A tryptophan on a loop, with a glutamate and a phenylalanine close by, marks the site addressed here on tail completion protein gp17 from Novosphingobium. The binder is a 67-residue minibinder with three helices. All structures and effects described are computed predictions, not measurements.

Target sequence: METALRRRLMDAAPVTQLTATWEGFPCIFWSVRPDGSPFPAIVLTLVYDDRSQNFAGFNTFRSSRVQIDCYALDYPTVAALREAVIAAVVPEPAAEIQGVRFLRAFINTVVDRGDQTDTGFVHRQLMDITVWHDA

Starting binder sequence: SRLTTLEMVIFYQAAILVNGPGHPLNARFRRIMQDLFRKMTPAERRDYLRNGDRYVAERAEAMRRAQ

The two are predicted to dock like this:
Amino acid sequence: METALRRRLMDAAPVTQLTATWEGFPCIFWSVRPDGSPFPAIVLTLVYDDRSQNFAGFNTFRSSRVQIDCYALDYPTVAALREAVIAAVVPEPAAEIQGVRFLRAFINTVVDRGDQTDTGFVHRQLMDITVWHDA
Amino acid sequence: SRLTTLEMVIFYQAAILVNGPGHPLNARFRRIMQDLFRKMTPAERRDYLRNGDRYVAERAEAMRRAQ
């Protein structure tokens, strides 16, 4: 699921149109954003991975709790990036990417957490989401 | 034989996925990955950005089968 979710965002033009590029690729990273990569950027972190109860003869259902951090150098950009990510992961019926079938996602919380750096303030919109999938 | 910088990044990223959320080593592994990113050649960086998801998934699956 983890790498398939990143791929889902990489394939969403509204998302990739807003991220910076690094070495020709959108700045969308799993677990760690490499130092020196440009903003705007997205970092995905697995927070919790819970398996639905499995009964004999029933399909196995999984839910994952993922933190999605959107970063940008100004608030309108980070807010737009946040909304593009929500649109890419939340509303659609089932999608299958890299053998993972995505069913639905819920936004649990959204938190604004910016940081002052040497080059200025970096806006961060942290989303905590639950993703339901069957692979 | 010696692992390349890219292969080490893939190893630690896959280990974080296998360890699962909240594992006490994951923060250390993320710091190691950050140090390794600074050492990557431009060619390794492009390969990571292009293919890293696949490499990590394959390595994580191999680690799970070995457990």

In the starting model, binder helix 3 lies against the target's Trp22, Glu23 and Phe25, while helix 2 follows the target loop from Val32 to Asp35. Each candidate carries mutations in the binder and is compared with its parent, the best design up to that point.

The first candidate carries R45Q, replacing a helix 3 arginine that rests against target Trp22 and forms a salt bridge with Glu23. Per the model, R45Q probably lowers affinity for the target, and the parent is kept. No reliable bound arrangement emerges, but a neutral glutamine presumably cannot replace the charge pairing.

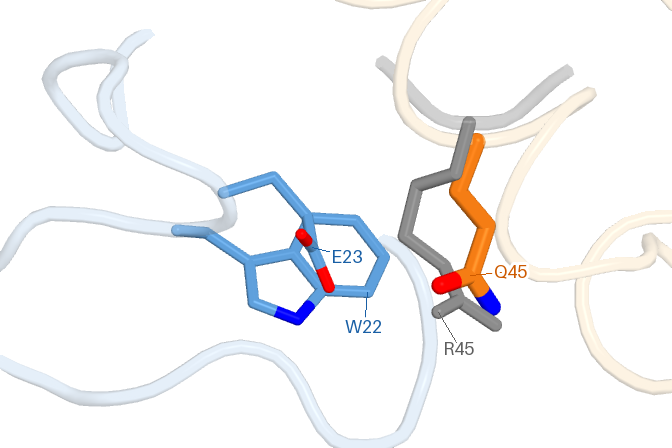
Close-up of R45Q, with the old side chain in gray, the new one in orange, and target Trp22 and Glu23 in blue. These views use one predicted model apiece and draw its polar contacts as dashes; the text counts only contacts that most of the models share.

L17N changes a helix 1 leucine that lies against target Glu2. The variant is predicted to perform far better than the parent and takes its place. Asn17 only grazes target Glu2 and Leu46, while binder Gln13 gains a hydrogen bond to target Ser31 and binder Arg64 approaches the like-charged target Arg51. A small polar side chain may suit the acidic neighbor better and let helix 1 settle differently.

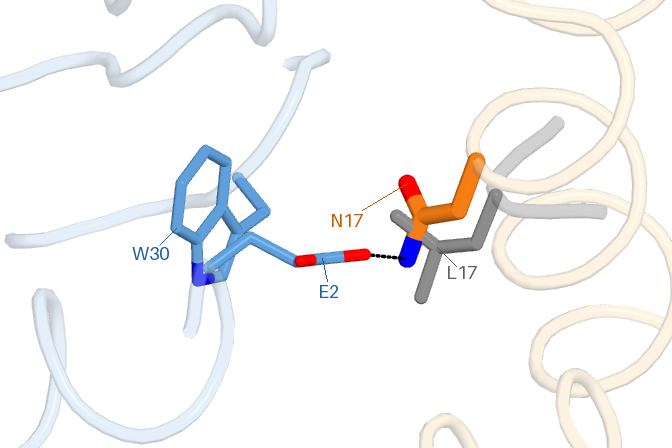
L17N is shown with target Glu2 and Trp30.

F37V and R45G together alter the helix 2 phenylalanine that covers target Val32 and Pro34 and the arginine that meets target Trp22 and Glu23. Carrying both, the binder is expected to bind far worse than the parent. Its placement is uncertain; the loss of nonpolar surface, of the salt bridge or of helix stability through glycine could each contribute.

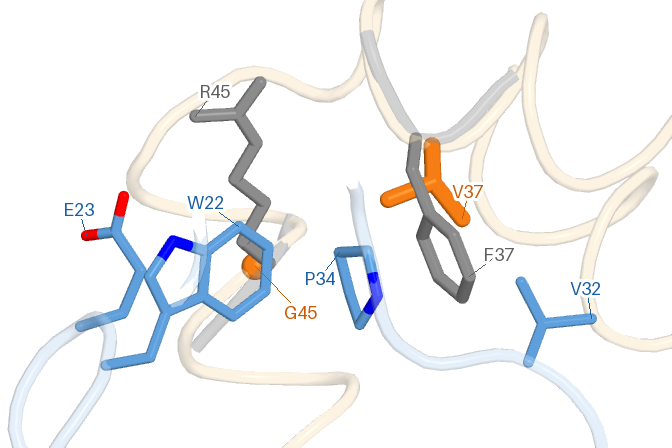
F37V and R45G are overlaid on the parent's pose, with target Trp22, Glu23, Val32 and Pro34.

The next candidate combines L49F and D53E in helix 3. Binder Leu49 nestles among target Trp22, Glu23, Phe25 and Phe29, with its backbone hydrogen-bonded to Arg6, and binder Asp53 touches target Thr3 and pairs with Arg6. As a pair, the mutations appear to strongly disfavor predicted binding. The model settles on no clear complex. Both side chains keep their character but grow, so crowding is a plausible cause.

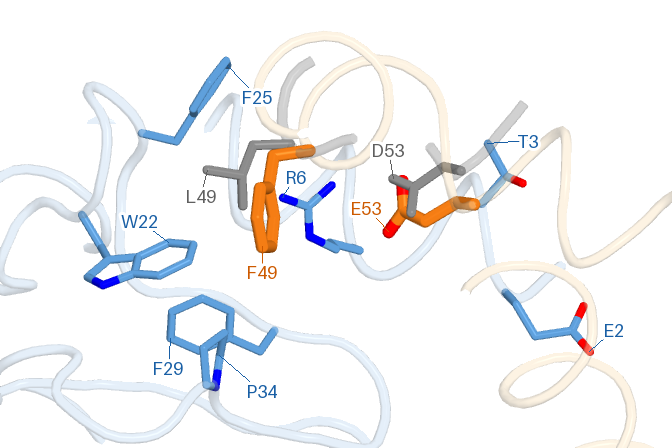
L49F and D53E are shown with target residues including Thr3, Arg6, Trp22, Phe25 and Phe29.

N17A removes the amide that brushes target Glu2 and Leu46, and the accompanying F37Y adds a hydroxyl to the ring on target Val32 and Pro34. Per the model, the pair probably lowers affinity by a wide margin. Tyr37 retains the packing and hydrogen-bonds to the Val32 backbone, and binder Asp53 gains a salt bridge to target Arg7. However, binder Gln13 loses its bond to target Ser31, and binder Arg30 leaves target Val32. These losses may outweigh the gains, though neither mutation can be singled out.

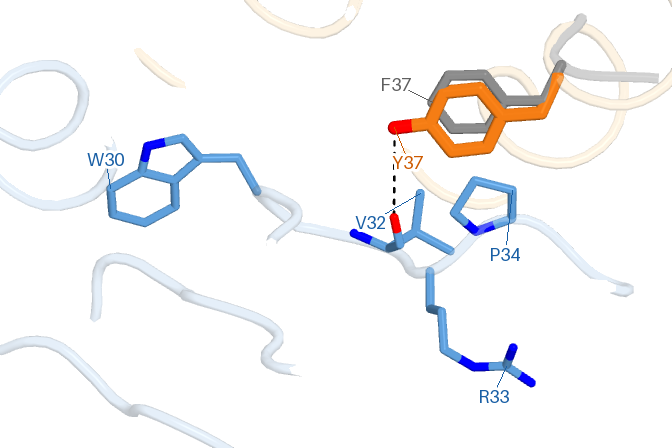
F37Y is shown with target Trp30, Val32, Arg33 and Pro34.

Q34N shortens a helix 2 glutamine that lies along target Val32, Pro34 and Asp35, hydrogen-bonding to the backbone of Arg33 and Asp35 and to the Asp35 side chain. The variant is computed to perform far worse than the parent. No dependable pose results. Because the amide is retained, the likely problem is reach: asparagine is one methylene shorter.

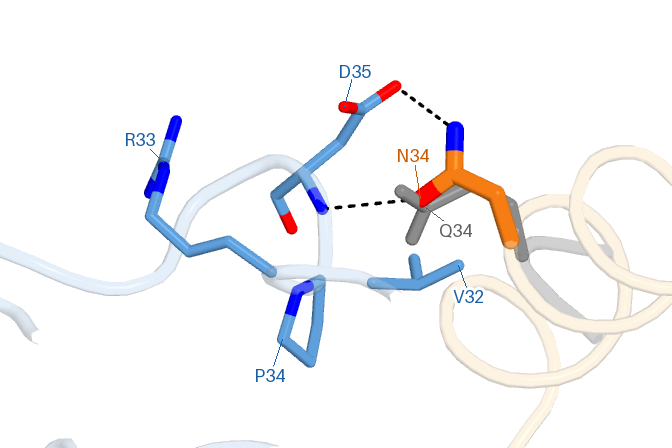
Q34N is shown beside target Val32, Arg33, Pro34 and Asp35.

I16M, Q34A, D53S and A57T span all three helices. Binder Ile16 and Ala57 lightly touch target Ser31 and Thr3, respectively, whereas binder Gln34 bonds to the target's Asp35 loop and binder Asp53 to target Arg6. With this set, the binder is predicted to bind far worse than the parent. Its contacts cannot be assigned, but removal of the amide and the carboxylate is a reasonable explanation.

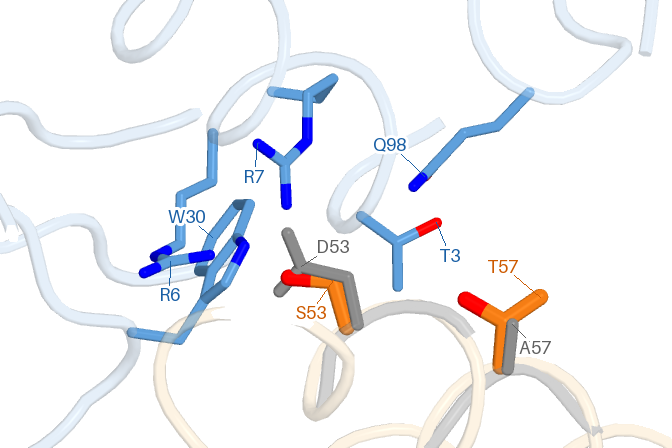
D53S and A57T are overlaid on the parent's pose, near target residues including Thr3, Arg6 and Arg7.

Another candidate joins Q34K, R38M, P42T and D53L. In the parent, Gln34 and Arg38 both engage target Asp35, Pro42 skims target Glu23, and Asp53 pairs with target Arg6. Taken together, the mutations appear in the model to disfavor binding heavily. The complex is poorly defined, perhaps because nonpolar side chains replace salt-bridging ones just as the glutamine's hydrogen bonds are disturbed.

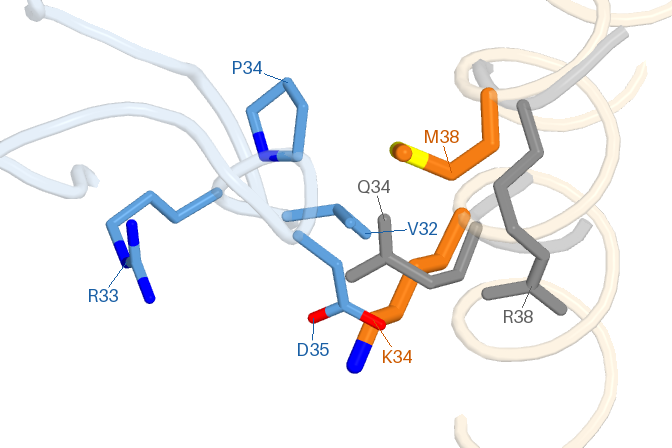
Q34K and R38M are overlaid on the parent's pose, beside target Val32 through Asp35.

R50F and R64W put aromatic rings on helix 3. Binder Arg50 leans on target Phe25 and bonds through its backbone to Arg7, while binder Arg64 sits against target Arg51. Per the model, the pair probably reduces affinity. Phe50 keeps the same contacts, and Trp64 meets target Arg51 without charge repulsion, but the bond from binder Gln13 to target Serine 31 disappears. That distant loss may matter, since the local contacts do not explain the decline.

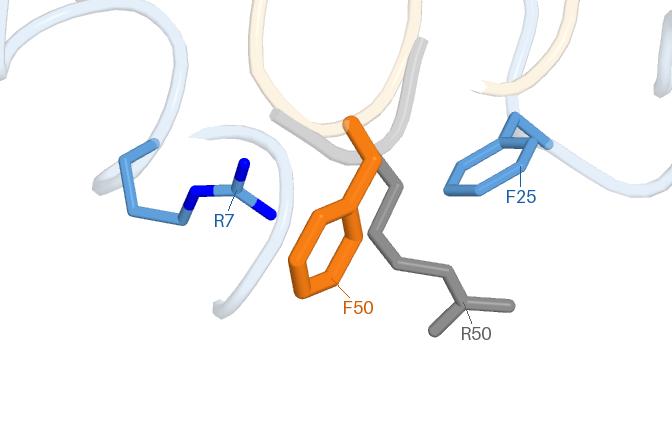
R50F is shown with target Arg7 and Phe25.

P42N replaces a proline early in helix 3 that has only glancing contact with target Glu23. In the prediction, the variant performs far worse than the parent. Asn42 lies more fully against Glu23, but the salt bridge between that glutamate and binder Arg45 is lost. The proline may shape the start of the helix so that the arginine reaches its partner.

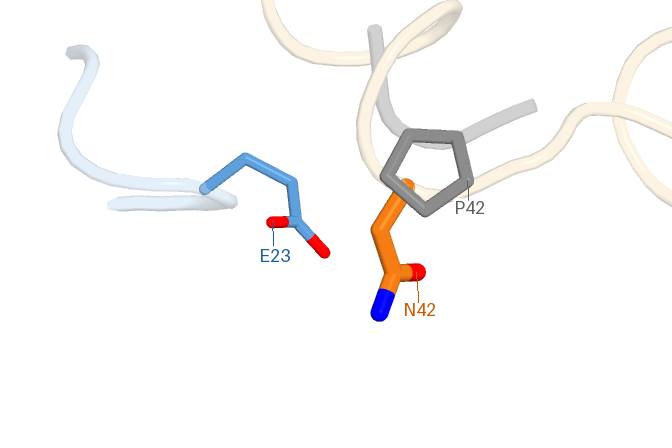
P42N is shown with target Glu23.

L49I moves the branch point of the leucine lodged among target Trp22, Glu23, Phe25 and Phe29. Carrying L49I, the binder is modelled to bind far worse than the parent. Ile49 keeps the aromatic contacts and the backbone bond to target Arg6 but loses Glu23. Binder Asp53 and Val56 gain contacts with target Arg7 and Thr3, respectively, while binder Arg30 leaves target Val32. This suggests that branching nearer the backbone shifts how the whole binder sits.

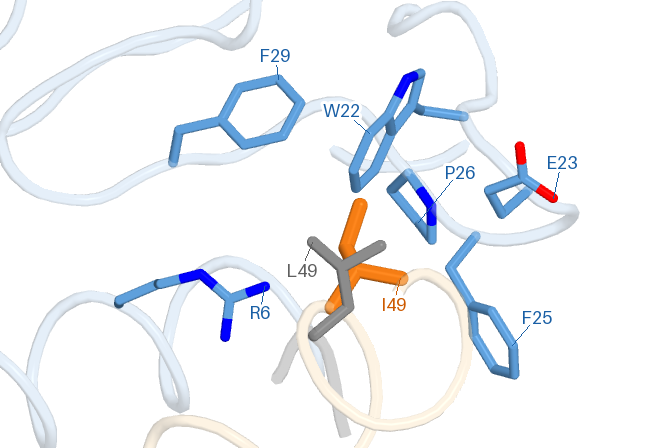
L49I is shown with target Arg6, Trp22, Glu23, Phe25, Pro26 and Phe29.

N17A and Q34S shrink the asparagine near target Glu2 and Leu46 and the glutamine bonded to target Arg33 and Asp35. In combination, they appear to sharply disfavor computed binding. The model cannot place the binder with confidence. Serine is probably too short to reach the loop, although the alanine may also contribute.

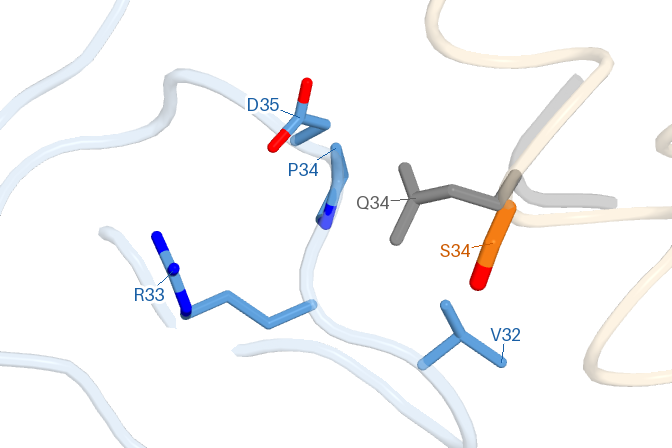
Q34S is shown beside target Val32 through Asp35.

R30N and Q34K fall on successive turns of helix 2, where Arg30 lies against target Ser31 and Val32 and Gln34 bonds to target Arg33 and Asp35. Per the model, they probably weaken affinity greatly. No trustworthy geometry is obtained. Lysine could in principle pair with target Asp35, but it cannot both donate and accept hydrogen bonds as an amide does; the effect of R30N is not separable.

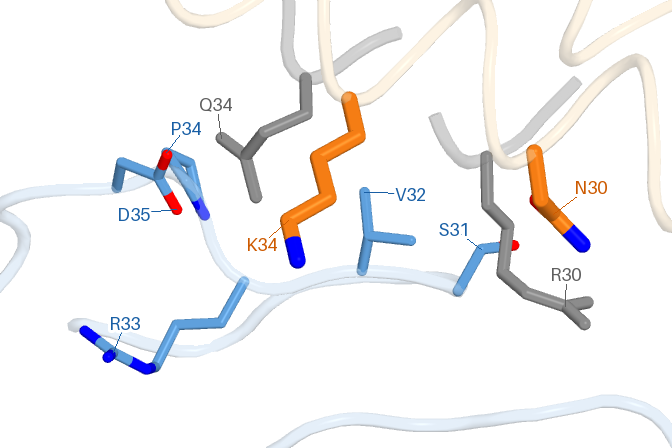
Q34K and R30N are shown with target Ser31 through Asp35.

Q34E and R45E introduce acids in place of the glutamine facing target Asp35 and the arginine paired with target Glu23. This variant is expected to perform far worse than the parent. Its bound position is unresolved, but each new carboxylate would face an acidic target residue, making repulsion a likely factor.

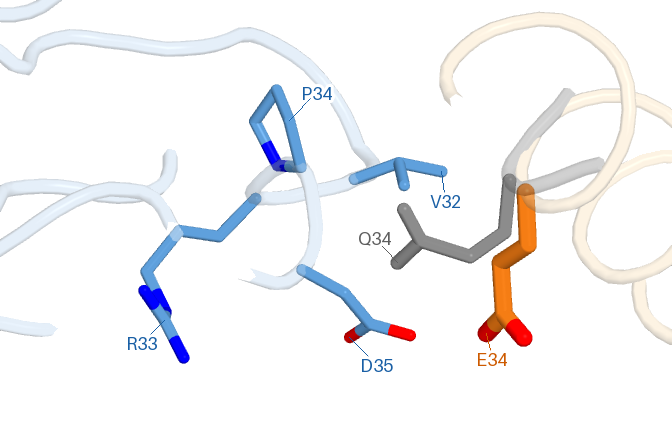
Q34E is overlaid on the parent's pose, with target Val32 through Asp35.

Q34Y and R64Q exchange the glutamine on the target's Asp35 loop and the arginine beside target Arg51. With both, the binder is predicted to bind far worse than the parent. No firm pose is found. Any relief of repulsion at binder position 64 seems insufficient to offset a bulky ring where the amide fitted.

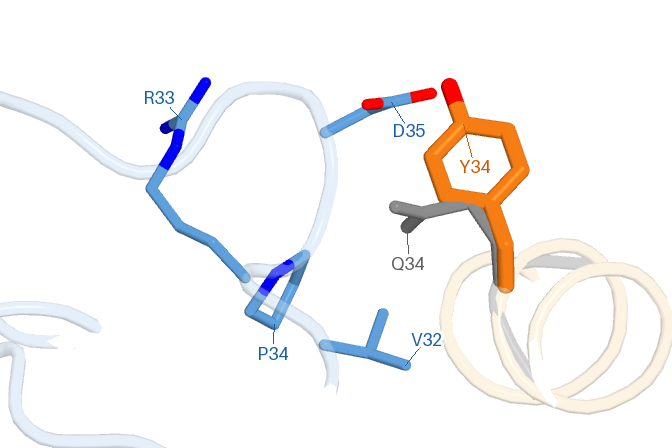
Q34Y is overlaid on the parent's pose, with target Val32 through Asp35.

L49G removes the side chain that contacts target Trp22, Glu23, Phe25 and Phe29. Taken on its own, L49G appears to strongly disfavor predicted binding. The binder no longer docks in a well-defined way. Glycine would leave the aromatic patch uncovered and may also loosen helix 3.

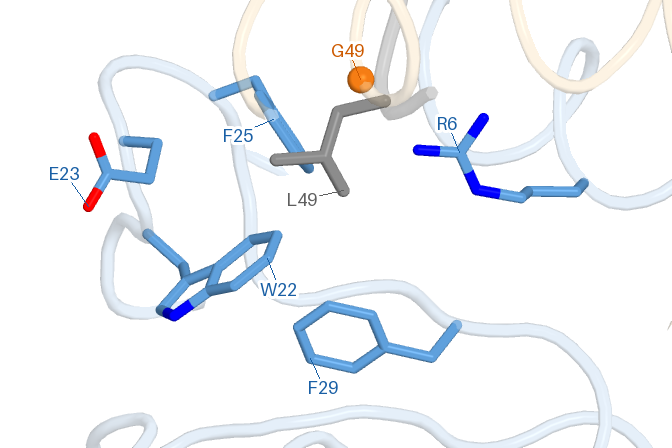
L49G is shown with target Arg6, Trp22, Glu23, Phe25 and Phe29.

F37E, R46Q, R50F and D53E come together in the next candidate. In the parent, Phe37 covers target Val32 and Pro34, Arg46 pairs with target Glu23, both arginines touch target Phe25, and Asp53 pairs with target Arg6. Per the model, the set probably lowers affinity a great deal. The new contacts are uncertain; a charge on a nonpolar patch and a missing salt bridge are both plausible causes.

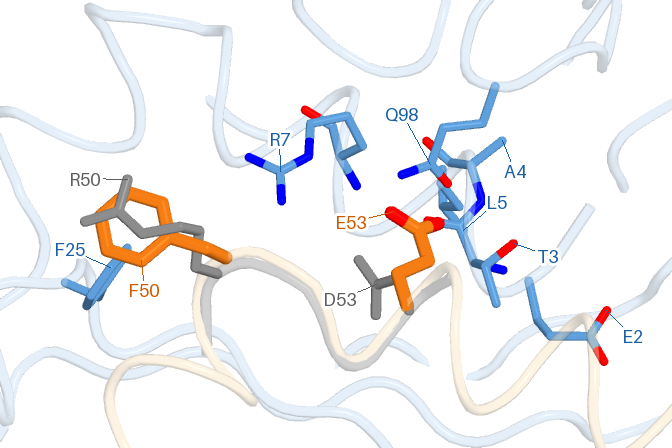
D53E and R50F are overlaid on the parent's pose, near target residues including Thr3, Arg7 and Phe25.

E44Q and V56T change helix 3 residues that have no persistent contact with the target. The variant is predicted to perform better than the parent, which is still the L17N design, and both mutations are carried forward. Neither Gln44 nor Thr56 engages the target steadily, so contacts do not explain the gain. Removing a negative charge from the helix that faces target Glu23 might help.

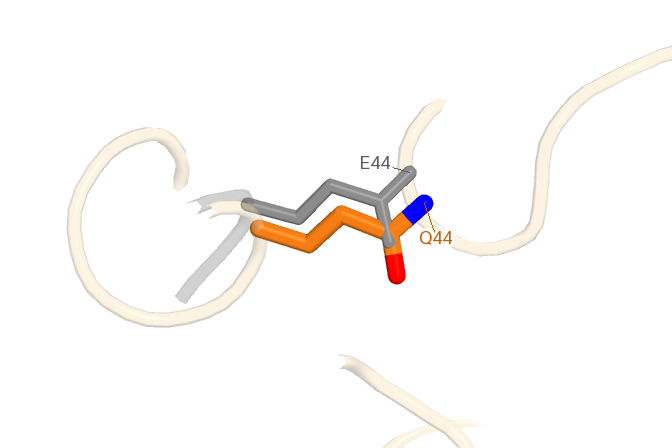
E44Q is shown, with no target residue near enough to be drawn.

N19L in helix 1 is combined with D47E, R50E and R54E in helix 3. Of the original residues, only Arg50 consistently touches the target, at Phe25. Carrying these mutations, the binder is expected to bind better than the parent, and all are retained. Glu50 still lies against target Phe25 and makes a backbone hydrogen bond to Arg7, Glu54 grazes target Thr3, and binder Leu19 and Glu47 make no lasting contact. Binder Gln13, Ile16 and Asn17 settle against target Trp30, Ser31 and Leu46, respectively, while binder Leu49 loses target Glu23. A more acidic helix may complement target Arg6 and Arg7, and closer helix 1 packing may help, but no single mutation can be credited.

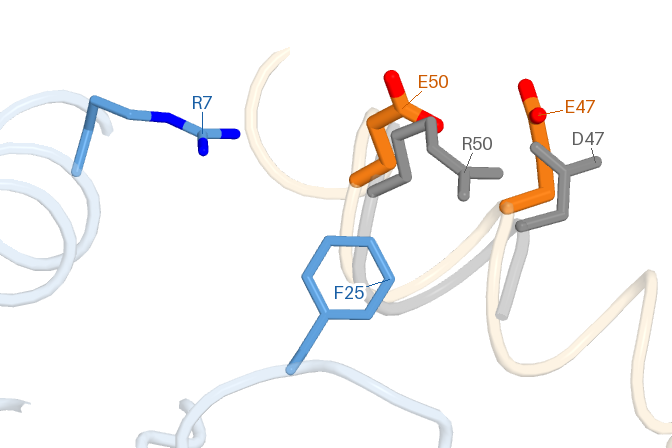
R50E and D47E are shown with target Arg7 and Phe25.

The best design overall therefore carries L17N, N19L, E44Q, D47E, R50E, R54E and V56T. It is predicted to bind far better than the starting design, and its interface is modelled with confidence.

Final binder sequence: SRLTTLEMVIFYQAAINVLGPGHPLNARFRRIMQDLFRKMTPAQRREYLENGDEYTAERAEAMRRAQ

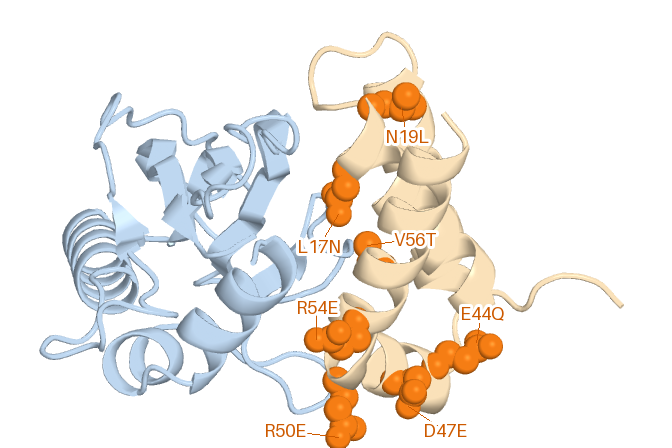
The whole final complex is shown with the target in pale blue, the binder in pale orange, and side chains that differ from the start as orange spheres.

The predictions favor a binder that holds both target loops. On helix 2, they favor glutamine at position 34, with the length and amide needed to bond to target Arg33 and Asp35. Binder Phe37 on target Val32 and Pro34, and binder Arg38 opposite target Asp35, complete this contact, although both are mutated only in combinations. On helix 3, they favor leucine at 49 against target Trp22, Phe25 and Phe29, arginine at 45 for target Glu23, and proline at 42. Binder Arg46 and Asp53 supply further salt bridges, to target Glu23 and Arg6, but their separate contributions are untested.

Around this core, the predictions prefer asparagine to leucine at binder position 17 and, as part of a group of changes, glutamates at 47, 50 and 54. In the final model, binder Glu61 also pairs with target Arg51, and binder Arg64 with target Glu2 and Asp49. The changes to avoid are shortening binder Gln34, reshaping or removing the Leu49 side chain, and placing acids opposite target Glu23 and Asp35. Even conservative substitutions at positions 34 and 49 carry a large predicted cost, whereas the predicted gains come from the rim of the interface and beyond.